Q: The target is an HPr domain-containing protein from Eubacteriales, possibly a single domain of it: MTFYVKLNEINDVYKLVETLLAFNGEVDMTSGRYTVDGRSILGIFSLDLRKPVKVTLHKGQGEDADKGMDALMEKLKPFLCDPE

The starting antibody Fv, numbered sequentially along each chain, is: VH: QVQLTESGPGLVAPSQSLSITCTVSGFSLTDYGVHWVRQPPGKGLEWLVVIYYFGIEFYNSALKSRLSISKDNSKSQVFLKMNSLQTDDTAMYYCARSGSFAYWGQGTTLTVSS VL: DIELTQSPATLSVTPGDSVSLSCRASQSVSAYLHWYQQKSHESPRLLIKYADELESGIPSRFSGSGSGTDFTLSINSVETEDFGMYFCQQRYSSVYTFGGGTKLEIK

Predicted structure:
């Protein structure tokens, strides 16, 4: 699952990472050709945050992989933006 | 090749509703959203509304009570509806693919006149 | 809503002149500001993304600068094909807005 976020301020990064703790799986964040761990604060700050950042969610395995996705997307809404 | 094409009624009486369609090709509505932008004759551009690929919608604050947007992903169509038309809604109506607006339709003219 | 104010409303120039167009935002839009050209009877054409990134296929005589609230589109040595309308647009907010435009016309 792929979407774009705007991270206009430093606190947006911390809030986004905190929100993504609820996701069961791996999170990648991409800007241009650079991809980092979406739960690594230092990794995220290495990206160009003056442009939309692509978030890719890789669901974990098992029966519960899709659990809570609608609630997660509602919590992500303040960060969501148009693709690049 | 990315293309967007608007189609609409052309002429509508005041107080009626507008319904216009954006038909897209060269990309999927599951990958990109679509925006509507209008331009009154001889005037600037006014952003109206967007539907994102995952279905979230954002509206021009001044027009929100009169606008709705929907889409049919399988038909590659996005639908704009505007209620309670007035003569100052006369404009060229464009759709544009989400992002940096690199791709626009050619526009469709709406005239609101008795 | 974020208001964008473009100035001047009209620029009258001779081909070969260099010009700058201003766009000012009512609050910070970071680098989320794009520039478009629109010629008569045409759809807008994207020129500059994210304040200073030239869109593919746009001549290098176009350049953009600024961040926050004050932005500039520069055209170095205007050519006859450059006459028309220029709009700035912000996508910092989920509610997008355009500036009122600057008309670039032949003197």
């Amino acid at each position: 699952m792929t979407f774009y976020v705007k991270l206009n301020e430093i606190n947006d990064v911390y809030k986004l990472v905190e929100t993504l703790l609820a996701f069961n799986g791996e999170v990648d964040m991409t800007s241009g050709r650079y991809t980092v761990d979406g739960r690594s604060i230092l990794g995220i700050f290495s990206l160009d945050l003056r442009k939309p950042v692509k978030v890719t969610l890789h669901k974990g395995q098992g029966e519960d992989a899709d659990k809570g996705m609608d609630a997660l997307m509602e919590k992500l809404k303040p960060f969501l933006c148009d693709p690049e | 090749q990315v293309q967007l094409t608007e189609s609409g009624p052309g002429l509508v009486a005041p107080s009626q509703s507008l319904s216009i369609t954006c038909t897209v090709s060269g990309f999927s509505l599951t990958d990109y959203g679509v925006h509507w932008v209008r331009q009154p004759p001889g005037k600037g551009l006014e952003w109206l509304v967007v539907i994102y690929y995952f279905g979230i919608e954002f509206y021009n604050s001044a027009l929100k009570s009169r606008l709705s947007i929907s889409k049919d992903n399988s038909k590659s169509q996005v639908f704009l509806k505007m209620n309670s038309l007035q003569t100052d809604d006369t404009a060229m109506y464009y759709c544009a693919r989400s992002g940096s607006f690199a791709y626009w339709g050619q526009g469709t003219t709406l005239t609101v006149s008795s | 809503d974020i208001e964008l104010t473009q100035s001047p409303a009209t620029l009258s120039v001779t081909p070969g002149d260099s010009v700058s167009l201003s766009c000012r935002a009512s609050q910070s839009v970071s680098a989320y500001l794009h520039w478009y050209q629109q010629k008569s009877h045409e759809s807008p054409r994207l020129l500059i993304k994210y304040a200073d990134e030239l869109e593919s296929g746009i001549p290098s005589r176009f350049s953009g600068s600024g961040s926050g609230t004050d932005f500039t589109l520069s055209i170095n040595s205007v050519e006859t094909e450059d006459f028309g309308m220029y709009f700035c647009q912000q996508r910092y907010s989920s509610v997008y807005t355009f500036g009122g435009g600057t008309k670039l016309e032949i003197k």

A: Every structure and outcome here is a computational prediction, not a measurement.

Q: What does Y to L at light position 92, in CDR-L3, do?

A: The predicted effect is positive, and this candidate becomes the parent sequence. Both residues rest against target N8 and hydrogen-bond to target K6 through their backbone, so the contacts leave the gain unexplained.

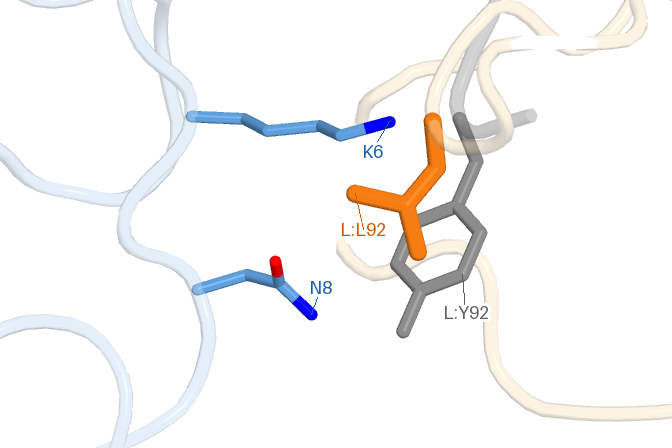
Light Y to L at position 92 near target K6 and N8, with the old side chain gray, the new one orange and target residues blue. In every panel, a dashed line is a polar contact in that particular model; only those that persist from model to model count as bonds in the text.

Q: What about S to N at light position 30 with Y to R at light position 32, both in CDR-L1?

A: Predicted affinity rises, and both replacements are carried forward. Serine only grazes the target, whereas asparagine hydrogen-bonds to the backbone of target N8. Tyrosine lies against target R50, K51 and P52; arginine instead rests on K6 and hydrogen-bonds to N8 and the L49 backbone. Light R91 also gains a salt bridge to target D82. Hydrogen-bond donors seem to suit these target loops, though this candidate cannot separate the two replacements.

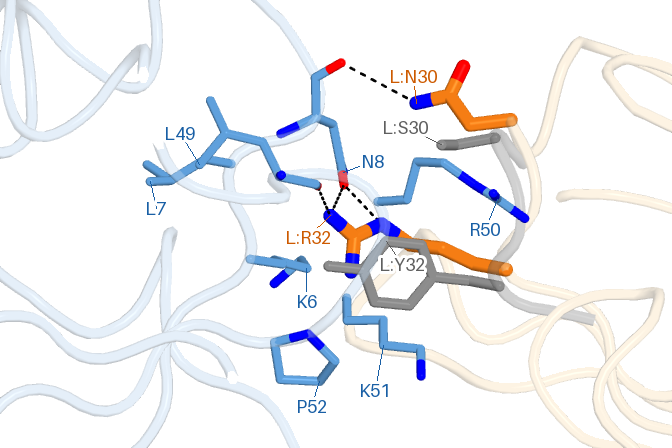
Light S to N at position 30 and Y to R at position 32, near target K6, N8 and L49 to P52.

Q: And R to I at light position 91, in CDR-L3?

A: This is predicted to destabilize the complex. Isoleucine makes a backbone hydrogen bond to target K6 but cannot replace the salt bridge to target D82, and heavy H35 loses its bond to D82 too. That aspartate probably needs a positive partner.

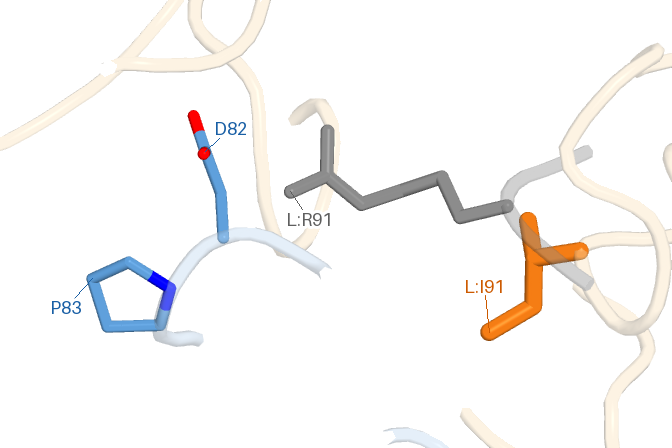
Light R to I at position 91, near target D82 and P83.

Q: Suppose Y to R at heavy position 53, in CDR-H2, accompanies Y to H at light position 50, in CDR-L2?

A: The pair is expected to reduce affinity. Arginine keeps tyrosine's hydrogen bond to the backbone of target T2 and adds one to its side chain. Histidine, however, covers only target K51, where tyrosine also covers P52 and E84. The smaller ring may be the cost, but either replacement could contribute.

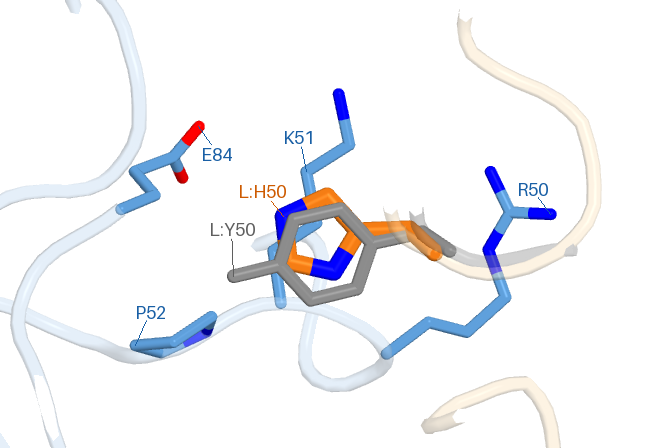
Light Y to H at position 50, near target R50, K51, P52 and E84.

Q: What if R goes back to Y at light position 32, with light N30 kept?

A: Predicted affinity falls. Tyrosine returns to target R50, K51 and P52, giving up arginine's contacts with K6, N8 and L49. Arginine therefore matters in its own right, probably because its long side chain donates hydrogen bonds to two target loops at once.

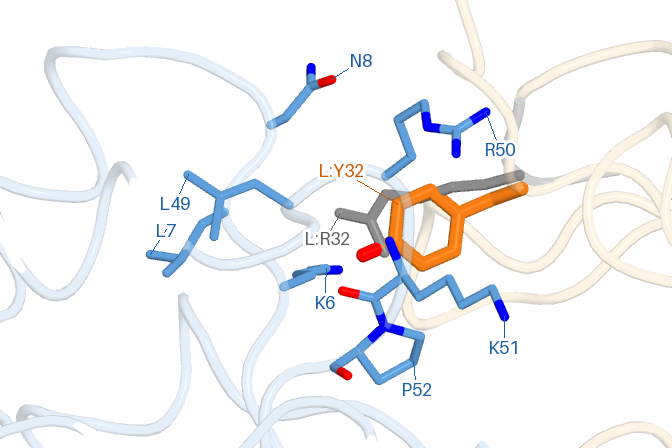
Light R to Y at position 32, near target K6 to N8 and L49 to P52.

Q: How does S to V at light position 94, in CDR-L3, fare?

A: It is predicted to be neutral, and the parent sequence stays. Serine hydrogen-bonds to target K6, while valine merely brushes K6, L80 and C81. Light R91 loses its salt bridge, but heavy Y52 switches from the backbone of target D82 to its side chain, which may compensate. Serine's bond appears dispensable.

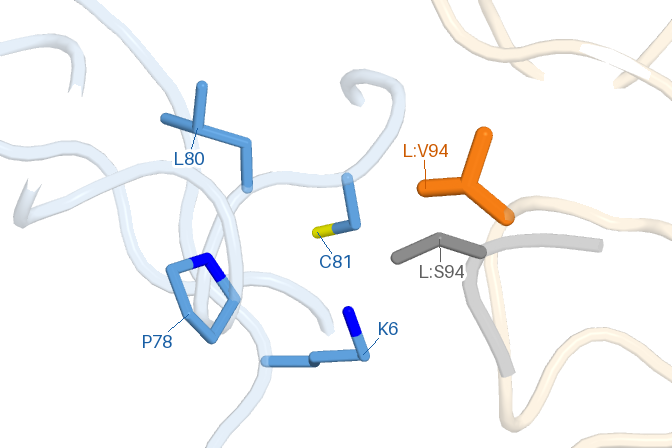
Light S to V at position 94, near target K6, P78, L80 and C81.

Q: And Y to F at light position 50?

A: The predicted effect is strongly negative. Phenylalanine covers target K51, P52 and E84 just as tyrosine does, yet the salt bridge between light R91 and target D82 disappears. The hydroxyl may help organize this polar region, although the ring's own contacts do not explain so large a loss.

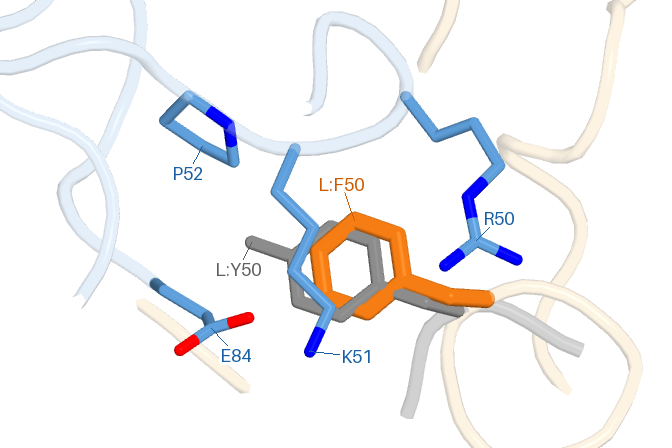
Light Y to F at position 50, near target R50, K51, P52 and E84.

Q: What happens with H to E at heavy position 35, in CDR-H1?

A: It is predicted to destabilize the complex severely. Histidine hydrogen-bonds to target D82, whereas glutamate finds no lasting partner, and the antibody sits differently on the target. Repulsion between the two carboxylates is a likely cause.

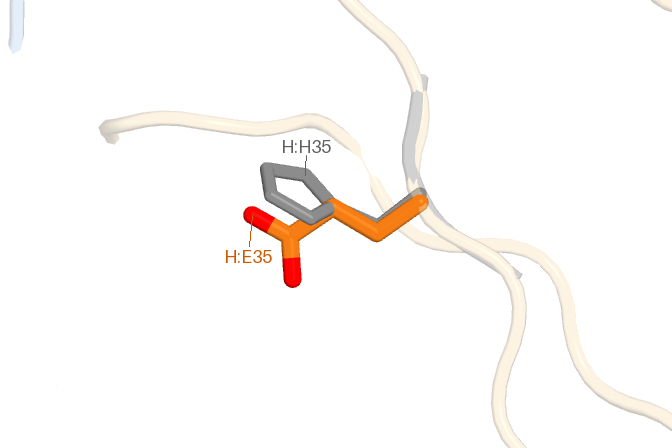
Heavy H to E at position 35, with the old binder laid onto the new pose and no target residue close enough to draw.

Q: What about F to L at heavy position 54, in CDR-H2?

A: Predicted affinity falls sharply. Phenylalanine nestles against target M1, F3, M73 and L80, a hydrophobic patch, while leucine only skims T2 and F3. Neighboring heavy I56 and E57 lose contacts as well. Hydrophobicity alone seems insufficient without the ring's breadth and reach.

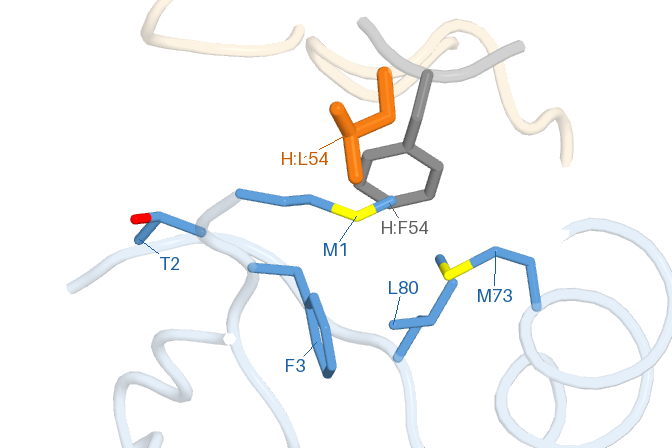
Heavy F to L at position 54, near target M1, T2, F3, M73 and L80.

Q: What if L goes back to Y at light position 92?

A: This is predicted to be beneficial, and it becomes the parent sequence. Both residues lie against target N8 and bond to it through their backbone, but tyrosine adds a hydrogen bond to target E9, which it lacks in the starting design. The earlier preference for leucine is reversed, perhaps because light N30 and R32 have changed how this region meets the target.

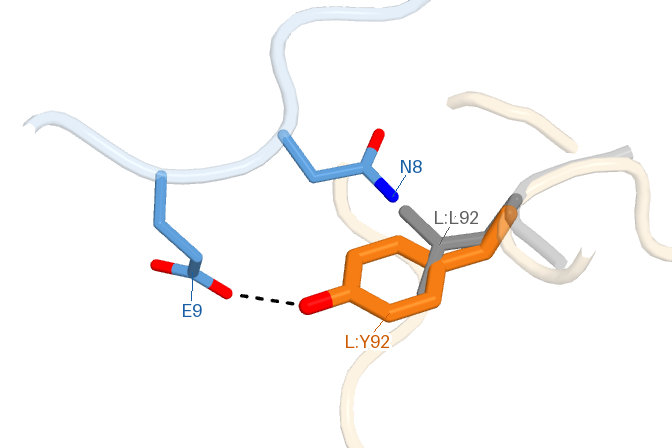
Light L to Y at position 92, near target N8 and E9.

Q: How about I to V at heavy position 56, in CDR-H2, with S to N at light position 94?

A: The predicted effect is negative. Isoleucine packs against target K77 and L80, while the shorter valine hardly reaches K77. Asparagine keeps serine's bond to target K6, but heavy H35 and Y52 lose their bonds to target D82. Either replacement could be responsible.

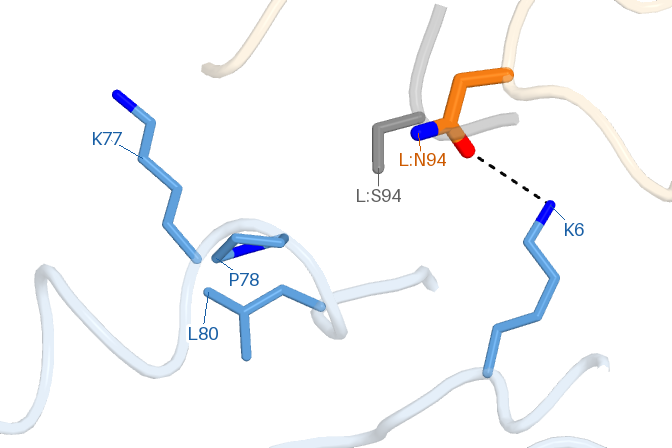
Light S to N at position 94, near target K6, K77, P78 and L80.

Q: And Y to L at heavy position 52 with I to V at heavy position 56, both in CDR-H2?

A: Together they are expected to reduce affinity greatly. Leucine still lies against target C81 and D82 but lacks tyrosine's hydrogen bond to the D82 backbone. Valine keeps target K77 and loses L80, as does nearby heavy F58 lose L80. Both losses plausibly matter, in unknown shares.

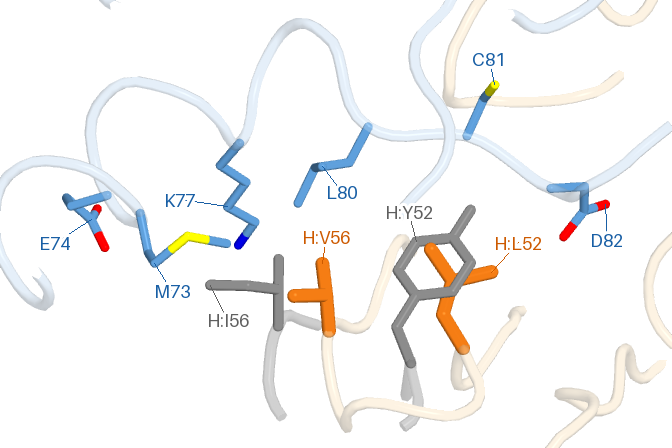
Heavy Y to L at position 52 and I to V at position 56, near target M73, E74, K77 and L80 to D82.

Q: What does Y to R at heavy position 53 do alone?

A: Predicted affinity is essentially unchanged, so tyrosine stays. Either residue hydrogen-bonds to the backbone of target T2. This tolerance points toward light H50 as the liability in the earlier pair, though the parent sequence has since changed.

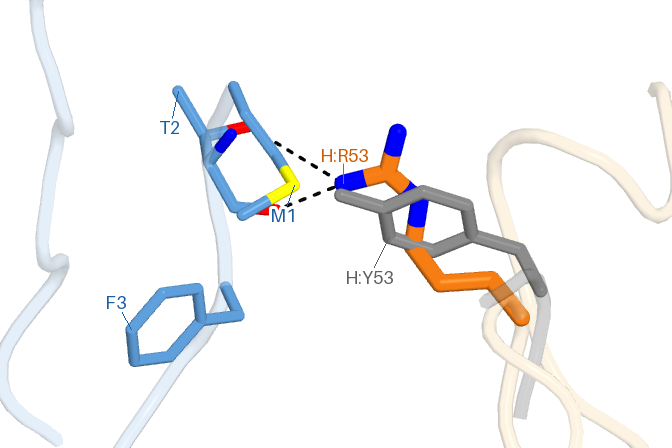
Heavy Y to R at position 53, near target M1, T2 and F3.

Q: And V to A at heavy position 34, in CDR-H1?

A: It is predicted to be highly deleterious. Neither residue makes lasting contact with the target, yet light Y96 loses its hydrogen bond to target D82. The effect is presumably indirect: valine may fill space within the heavy domain that supports the binding site.

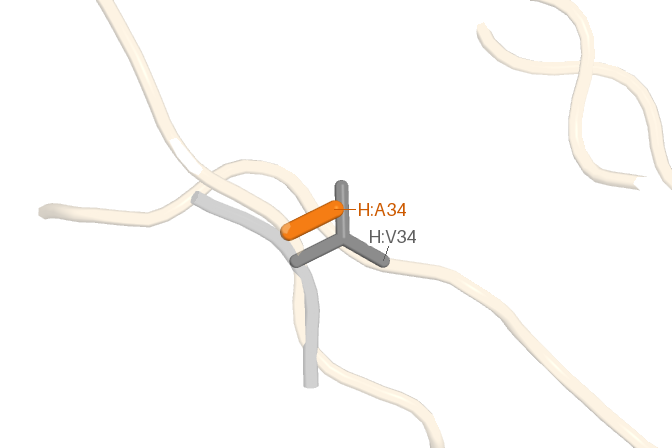
Heavy V to A at position 34, with no target residue close enough to draw.

Q: What about S to N at light position 94 alone?

A: This is expected to reduce affinity. The bond to target K6 survives, but the pose shifts, and heavy H35 and Y52 again lose their bonds to target D82. Since valine is tolerated, asparagine's longer shape may matter more than its ability to hydrogen-bond. It could also account for the earlier loss alongside heavy V56.

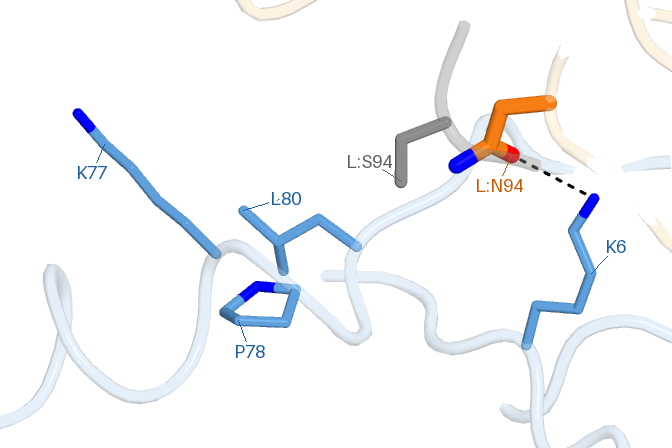
Light S to N at position 94, near target K6, K77, P78 and L80.

Q: Suppose F to R at heavy position 58, in CDR-H2, accompanies S to N at light position 94?

A: Predicted affinity falls steeply. Phenylalanine rests on target K77 and L80, while arginine makes only glancing contact there. Asparagine keeps the bond to target K6, and the same bonds to D82 vanish. The loss exceeds that of asparagine alone, suggesting that a positive charge is a poor substitute for a ring beside lysine and leucine.

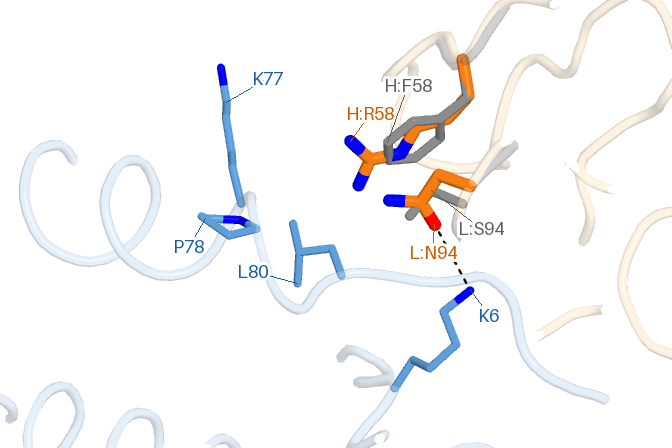
Heavy F to R at position 58 and light S to N at position 94, near target K6, K77, P78 and L80, with the old binder laid onto the new pose.

Q: And R to L at light position 32?

A: The predicted effect is strongly negative. Arginine rests on target K6 and bonds to N8 and the backbones of L49 and R50; leucine scarcely meets N8 and R50. Light R91 also loses its salt bridge. As with tyrosine, arginine's reach and multiple donors are probably what is missing.

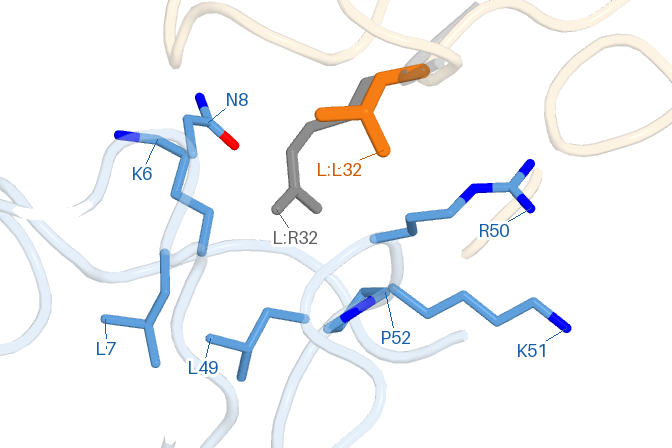
Light R to L at position 32, near target K6 to N8 and L49 to P52.

Q: Which candidate is best overall?

A: The one with light N30, R32 and the restored Y92. It has a confidently modelled interface and far higher predicted affinity than the start, from which it differs only at light positions 30 and 32: VH: QVQLTESGPGLVAPSQSLSITCTVSGFSLTDYGVHWVRQPPGKGLEWLVVIYYFGIEFYNSALKSRLSISKDNSKSQVFLKMNSLQTDDTAMYYCARSGSFAYWGQGTTLTVSS VL: DIELTQSPATLSVTPGDSVSLSCRASQSVNARLHWYQQKSHESPRLLIKYADELESGIPSRFSGSGSGTDFTLSINSVETEDFGMYFCQQRYSSVYTFGGGTKLEIK

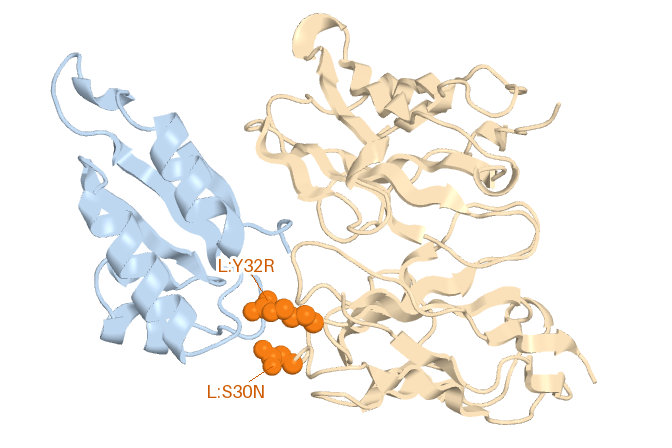
The whole final complex, with the target pale blue, the binder pale orange and side chains that differ from the start as orange spheres.

Q: What does this target want from a binder?

A: The predictions favor surrounding target D82 with a positive charge and hydrogen-bond donors: light R91 and Y96, and heavy H35 and Y52. They favor aromatic rings at heavy positions 54 and 58, flanking heavy I56, over the target surface from M1 and F3 to M73, K77 and L80. Around target N8, E9 and L49, they favor polar side chains, most clearly light R32, accompanied by light N30 and Y92. Light Y50 is best kept over target K51 and P52, hydroxyl included.

Heavy position 53 tolerates arginine, and light position 94 tolerates valine. The predictions disfavor an acid at heavy position 35, aliphatic residues in place of light R32, light R91 or heavy F54, asparagine at light position 94, and trimming heavy V34, even though it makes no steady contact with the target.